The starting design is a 63-residue helical minibinder with no settled place on its target: the modelling cannot dock it with any confidence. That target is a TetR family transcriptional regulator from Actinomycetes.

Target sequence: MDVPEESDAQQRLHGAVSLSEGETDGETDGCTVECRPHPVQIEDGCVHARLAPRGRPVTQPPDDPAEERADAARNRTRLLEAAAWLVAERGAEHVTMHEVAQLACVGKGTLFRRFGDRNGLLLALLDDVEGEFHDAYTFGPPPLGPGAPAKDRLTAFGWALIERVADPTDLGPALGRQIPVERRRTSHYGRAFHRHVSSLLEEAGVEGDHDMLAHAMLAFTDLETMDYLRGERQAGTARLQSAWVDLVRRVTGADAH

Starting binder: MTEEEYKEKLYSLAQQIKEARKNGERLKVIRLQSERGKYFFEYLSVSGDYRKVLQEMAEIQTA

All structures and binding effects here come from computer models, not measurements. Every substitution is in the binder, and each variant is compared with the baseline, the best design up to that point.

What does Gly37→Asn/Phe41→Met/Leu44→Tyr do to the starting design?

Result: Predicted binding is improved, and this variant becomes the baseline. The binder now has a defined position, with all three substitutions along one face of helix 2. Met41 rests against target Pro143, Asp152 and Thr155, while Tyr44 lies on target Val245 and hydrogen-bonds to Arg249. Asn37 only grazes the surface around target Trp159. A flexible methionine and a hydroxyl-bearing ring plausibly suit this partly polar patch, though the credit cannot be divided.

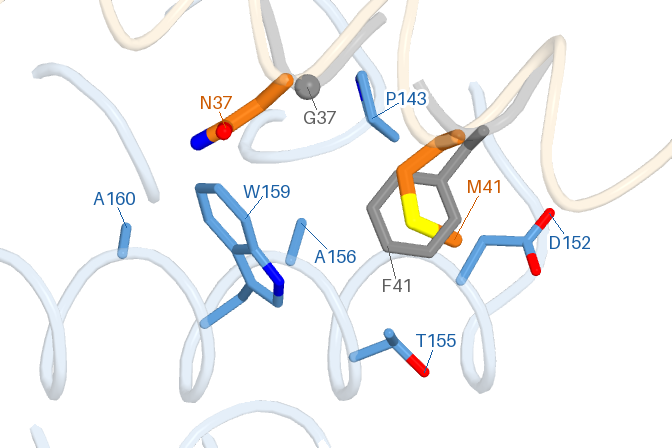
Phe41→Met and Gly37→Asn, with old side chains in gray, new ones in orange, and target residues including Pro143, Thr155 and Trp159 in blue. In every panel, a dashed line is a polar contact in that particular model; the description keeps to bonds found in a majority of the models.

How does Arg26→Ser/Tyr44→Asp/Arg51→Met fare?

Result: It ranks far lower, and the binder can no longer be placed reliably. Ser26 removes a positive charge that sat near target Arg164, which might be welcome alone. But Asp44 lacks the ring that covered target Val245, and Met51, in helix 3, cannot keep arginine's salt bridge to target Asp246. Those losses probably outweigh any relief.

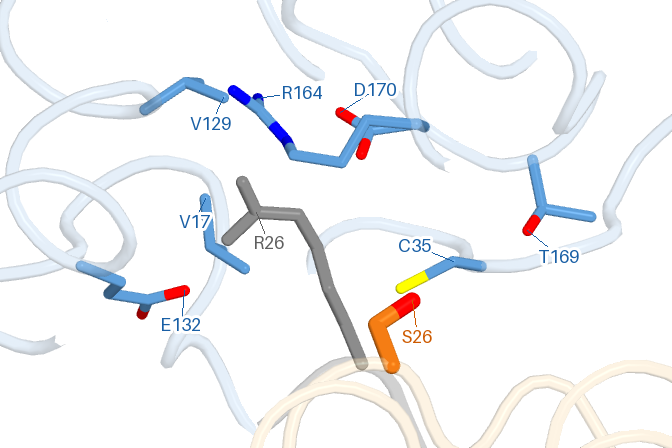
Arg26→Ser, with target residues including Arg164, Thr169 and Asp170.

What happens with Gln33→Asn/Lys38→Pro/Tyr50→Trp?

Result: Computed binding goes down sharply, and no clear docking position remains. Asn33 shortens a side chain that leaned on target Glu163, and Trp50 lacks the tyrosine hydroxyl suited to hydrogen bonding with target Asp246. Lys38 made little contact, but a proline in the middle of helix 2 could distort the main binding helix.

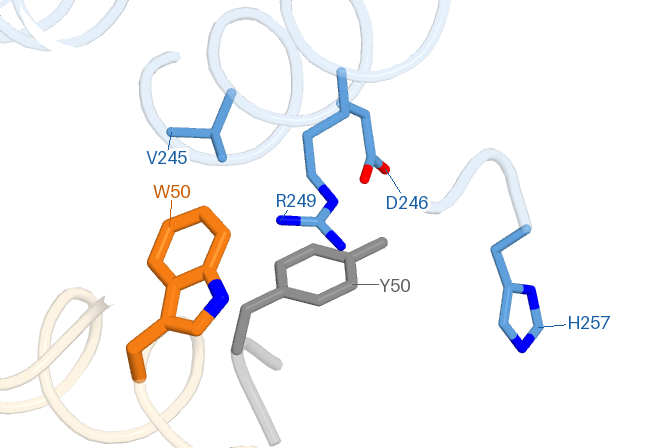
Tyr50→Trp beside target Val245, Asp246 and Arg249.

Where does Ser34→Glu/Lys38→Leu/Leu54→Tyr land?

Result: This variant is expected to be a much weaker binder, with no dependable fit. Ser34 and Lys38 only brushed a proline-rich target loop, whereas Leu54, in helix 3, nestled against target Ser242 and Val245. Tyrosine may be too bulky there, and Glu34 adds negative charge facing a generally acidic surface.

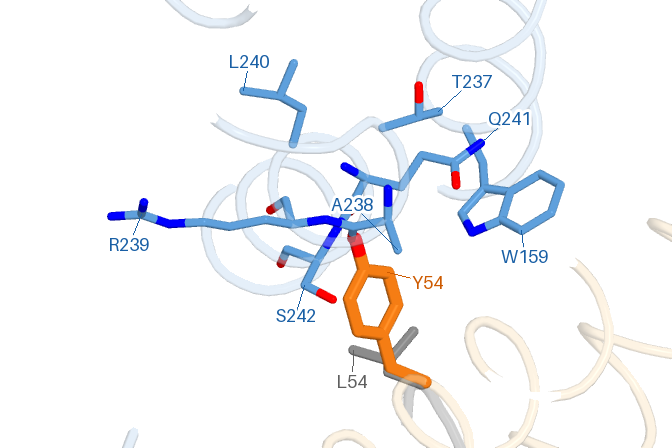
Leu54→Tyr among target residues including Trp159, Gln241 and Ser242.

What is the effect of Arg36→Ala/Tyr50→Arg?

Result: Predicted binding is reduced, and the placement becomes uncertain. Alanine cannot form the salt bridge that Arg36 made from helix 2 to target Glu163. Tyr50 lay against target Val245 and Arg249 while hydrogen-bonding to Asp246. An arginine there could in principle pair with that aspartate, but might also be repelled by target Arg249.

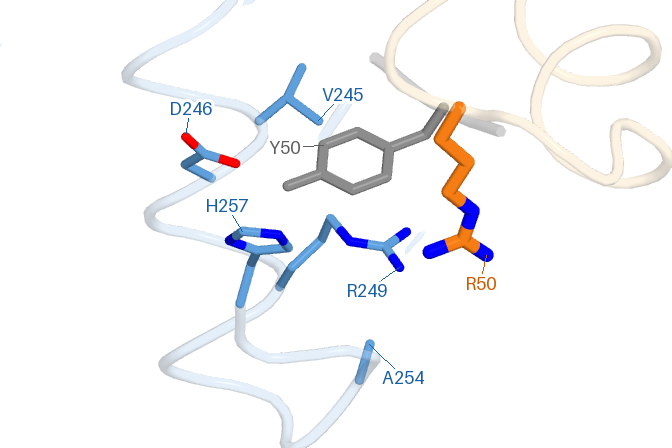
Tyr50→Arg near target Val245, Asp246 and Arg249.

How about Gly24→Asn/Arg36→Gln/Leu54→Ile?

Result: These substitutions are predicted to be very damaging, leaving no well-defined complex. Neutral Gln36 gives up the charge pairing with target Glu163. Isoleucine branches closer to the backbone than leucine and may fit less well against target Ser242 and Val245. Gly24 scarcely reached the target, though it may help its own loop turn.

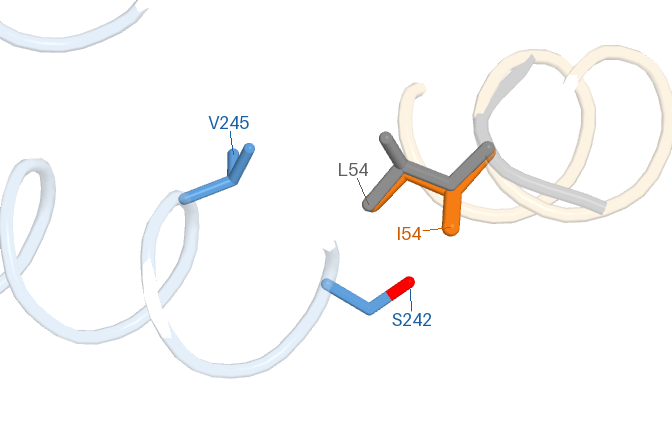
Leu54→Ile next to target Ser242 and Val245.

What follows from Gly24→Ser/Tyr50→Gln/Gln61→Lys?

Result: The variant ranks lower and has no clear seat on the target. Gly24 and Gln61 made only glancing contacts, the latter with target Trp159 and Gln241. That makes Tyr50 the likeliest loss: glutamine can hydrogen-bond, but offers no broad ring to lay against target Val245 and Arg249.

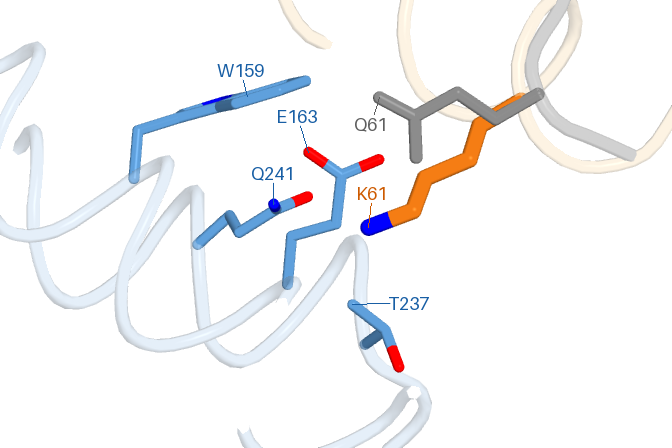
Gln61→Lys with target Trp159, Glu163, Thr237 and Gln241.

How does Arg21→Tyr/Gln33→Arg compare with the baseline?

Result: Computed binding goes up substantially, and both substitutions are carried forward. Arg21, in helix 1, had formed salt bridges with target Glu163 and Asp167. Arg33 now takes over both from helix 2, where glutamine had merely rested against Glu163. Tyr21 still lies against target Asp167 and hydrogen-bonds to it.

The binder also shifts, so that Asn37 gains a hydrogen bond to target Trp159 and Leu27 leaves target Glu132. The two new residues appear to divide the work on this acidic patch, one supplying charge and the other a hydrogen-bonding ring.

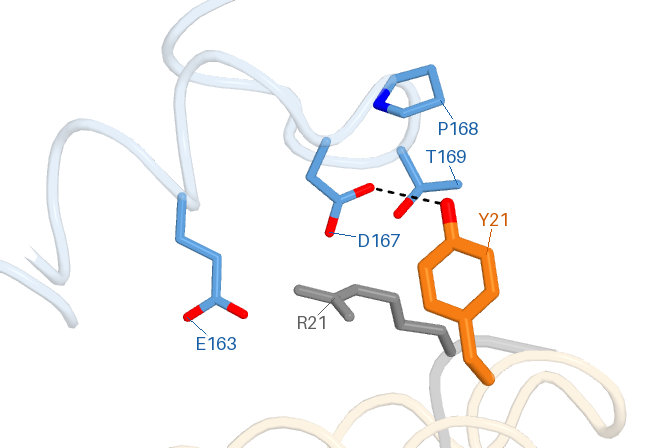
Arg21→Tyr alongside target Glu163, Asp167, Pro168 and Thr169.

What comes of Gln15→Arg/Leu27→Ala?

Result: This variant is expected to be a stronger binder and becomes the new baseline. Neither position 15 in helix 1 nor position 27 in helix 2 touches the target consistently, before or after. The binder moves again, but direct contacts do not explain the gain.

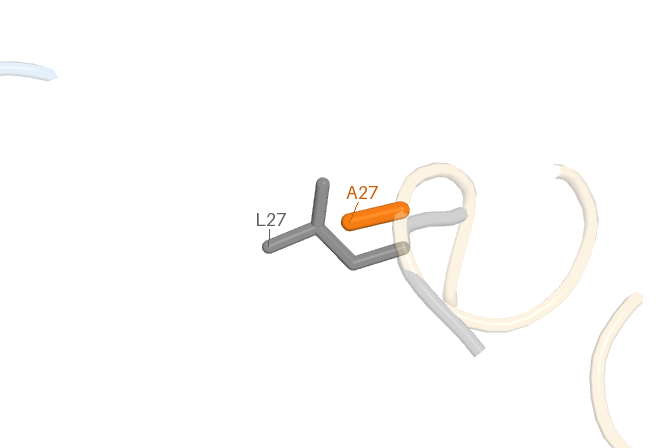
Leu27→Ala, with no target residue near enough to draw.

What does Asn37→His/Tyr50→Glu change?

Result: Predicted binding is greatly reduced, and the docking is no longer convincing. The larger histidine may not reproduce Asn37's hydrogen bond to target Trp159. Glu50 removes the ring that lay on target Arg249 and puts an acid where tyrosine bonded to target Asp246, inviting repulsion.

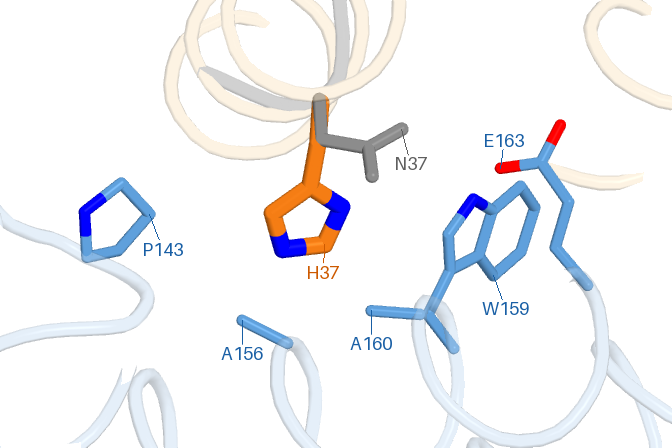
Asn37→His near target residues including Ala156, Trp159 and Ala160.

How does the design respond to Ile30→Arg/Arg33→Val?

Result: It ranks far lower. In a shifted complex, Arg30 gains a salt bridge with target Glu132, which isoleucine hardly reached. However, the short, uncharged Val33 loses the bridges to target Glu163 and Asp167, and Tyr21 stops resting against Asp167. A new charge pair elsewhere apparently cannot make up for those at position 33.

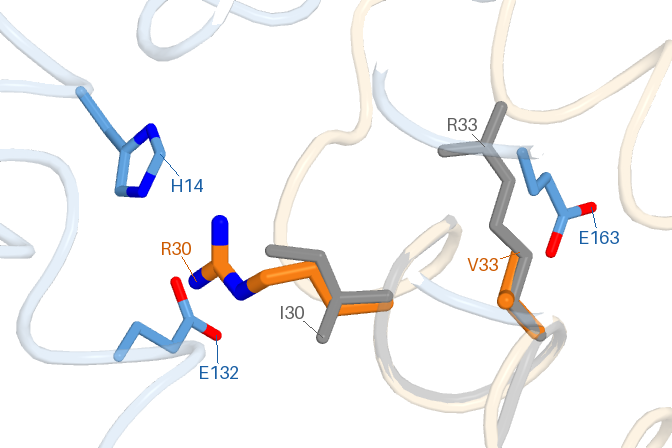
Arg33→Val and Ile30→Arg with target His14, Glu132 and Glu163.

And what of Arg33→Gly/Asn37→Asp?

Result: The pair is predicted to be highly damaging, and the binder's position is left unresolved. Glycine removes Arg33's salt bridges and tends to loosen a helix. Asp37 keeps roughly the shape of the asparagine that bonded to target Trp159, but brings a negative charge near target Glu163. Both changes probably make helix 2 a poorer electrostatic match.

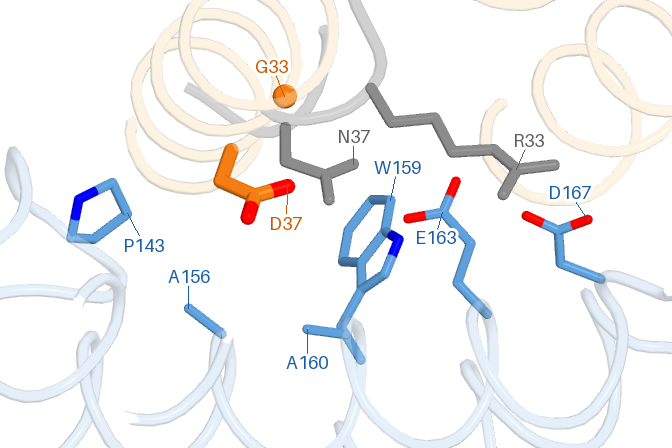
Asn37→Asp and Arg33→Gly with target residues including Trp159, Glu163 and Asp167.

Where does Tyr44→Asp/Leu54→Lys rank?

Result: It ranks far below the baseline, with no reliable arrangement on the target. Tyr44 and Leu54 both covered target Val245, with the tyrosine also bonding to target Arg249 and the leucine touching target Trp159 and Ser242. Charged groups are costly to bury against nonpolar side chains, which may explain the drop. Asp44 might have paired with target Arg249, but neither variant containing it supports that idea.

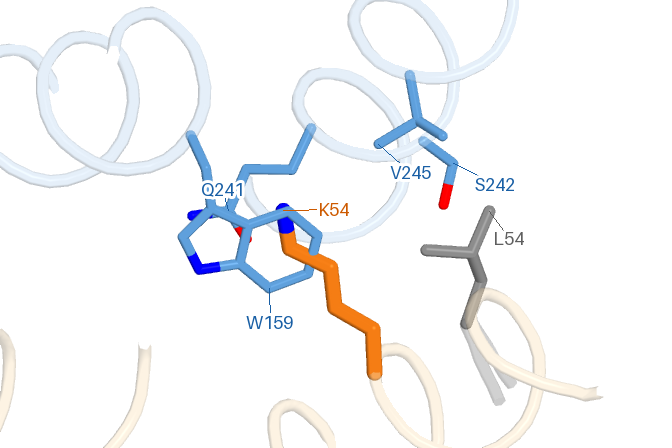
Leu54→Lys amid target Trp159, Gln241, Ser242 and Val245.

What is the outcome of Tyr21→Glu/Tyr44→Arg/Ala58→Ser?

Result: Computed binding goes down steeply, and the complex loses definition. Two tyrosines give way to residues with the same charge as their former hydrogen-bond partners: Glu21 would face target Asp167, and Arg44 would face target Arg249. Repulsion is plausible at both sites. Ala58 only skimmed target Ala238, so serine there may matter less.

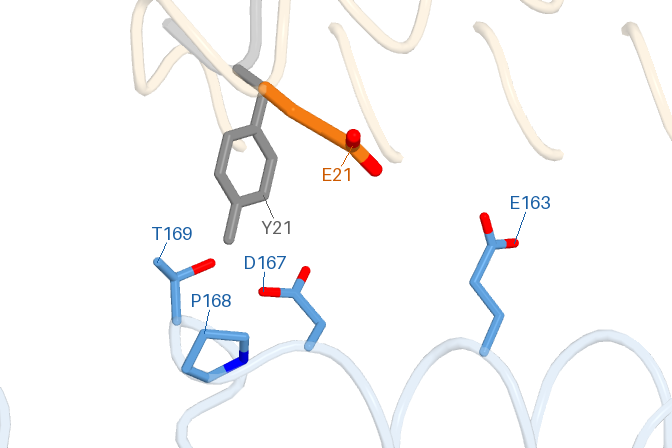
Tyr21→Glu beside target Glu163, Asp167, Pro168 and Thr169.

How does Arg26→Glu/Gln61→Arg perform?

Result: A much weaker binder is expected, and its placement is unclear. In the current baseline, Arg26 forms a salt bridge with target Asp170 and hydrogen-bonds to the backbone of target Thr169, so reversing its charge probably disrupts both. Near the end of helix 3, arginine may be too long to preserve Gln61's hydrogen bond to target Gln241.

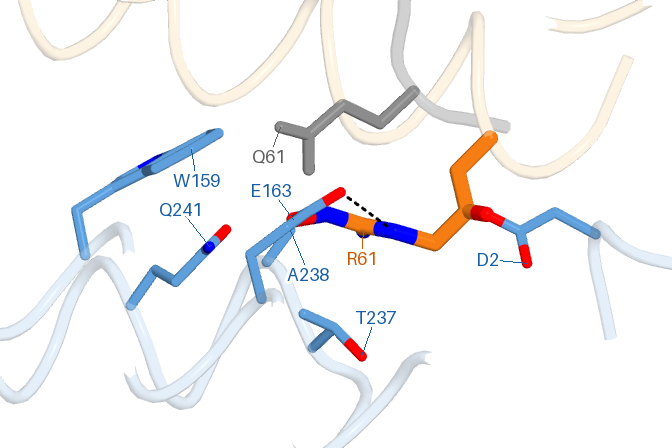
Gln61→Arg with target residues including Trp159, Ala238 and Gln241.

What happens with Tyr21→Arg/Arg33→Lys?

Result: Predicted binding is strongly reduced. The binder shifts, and both new side chains form salt bridges with target Asp167. Lys33 still touches target Glu163 but does not bridge to it, and Tyr21's packing is gone. Positive charge alone seems insufficient: arginine's broad, forked tip may span two acids from position 33 better than lysine's single amine, although the lost tyrosine could matter as much.

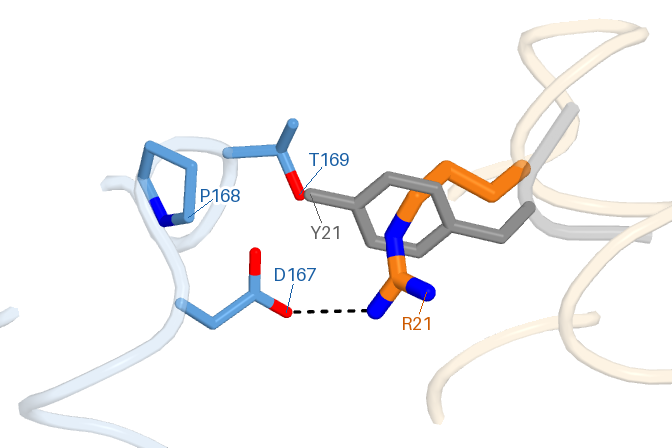
Tyr21→Arg next to target Asp167, Pro168 and Thr169.

What does Tyr21→His/Met41→Lys do?

Result: It is predicted to be severely damaging, and no trustworthy docking emerges. Histidine is shorter than tyrosine and may not reach target Asp167 in the same way. Met41 fitted against target Pro143, Asp152, Thr155 and Ala156. Despite the nearby aspartate, that niche may prefer an uncharged side chain to lysine.

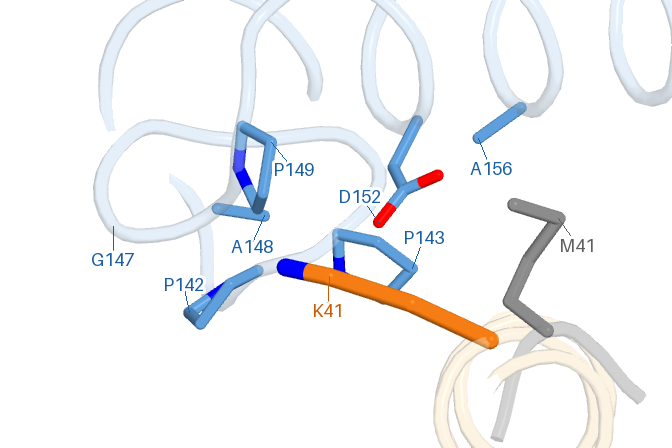
Met41→Lys among target residues including Pro143, Asp152 and Ala156.

The best design overall combines Gly37→Asn/Phe41→Met/Leu44→Tyr, Arg21→Tyr/Gln33→Arg and Gln15→Arg/Leu27→Ala. It ranks far higher than the starting design, and its interface is modelled with confidence.

Final binder: MTEEEYKEKLYSLARQIKEAYKNGERAKVIRLRSERNKYFMEYYSVSGDYRKVLQEMAEIQTA

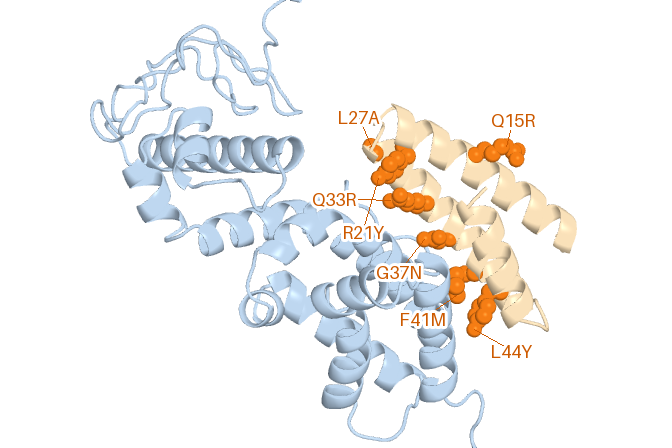
The whole final complex, with the target in pale blue, the binder in pale orange and side chains that differ from the start as orange spheres.

The predictions favor a binder that meets the target's acidic residues with well-placed arginines. Binder Arg33 spans target Glu163 and Asp167, Arg36 also pairs with Glu163, Arg26 reaches target Asp170, and Arg51 meets target Asp246.

They also favor nonpolar side chains on the target's hydrophobic spots: binder Phe40, Leu54 and Met57 on target Trp159, and binder Met41 by target Pro143 and Ala156. Where packing and hydrogen bonding are both available, tyrosine suits, with binder Tyr21 at target Asp167, and binder Tyr44 and Tyr50 around target Val245, Asp246 and Arg249. The binder's neutral amides, Asn37 and Gln61, add hydrogen bonds to target Trp159 and Gln241 respectively.

Because the substitutions came in groups, lessons about single positions remain inferences. With that caution, the predictions argue against acids at binder positions 21, 26, 37 and 50, charged residues at 41, 44 and 54, and proline or glycine within helix 2. They favor keeping the interface arginines and tyrosines, even over replacements that look chemically similar.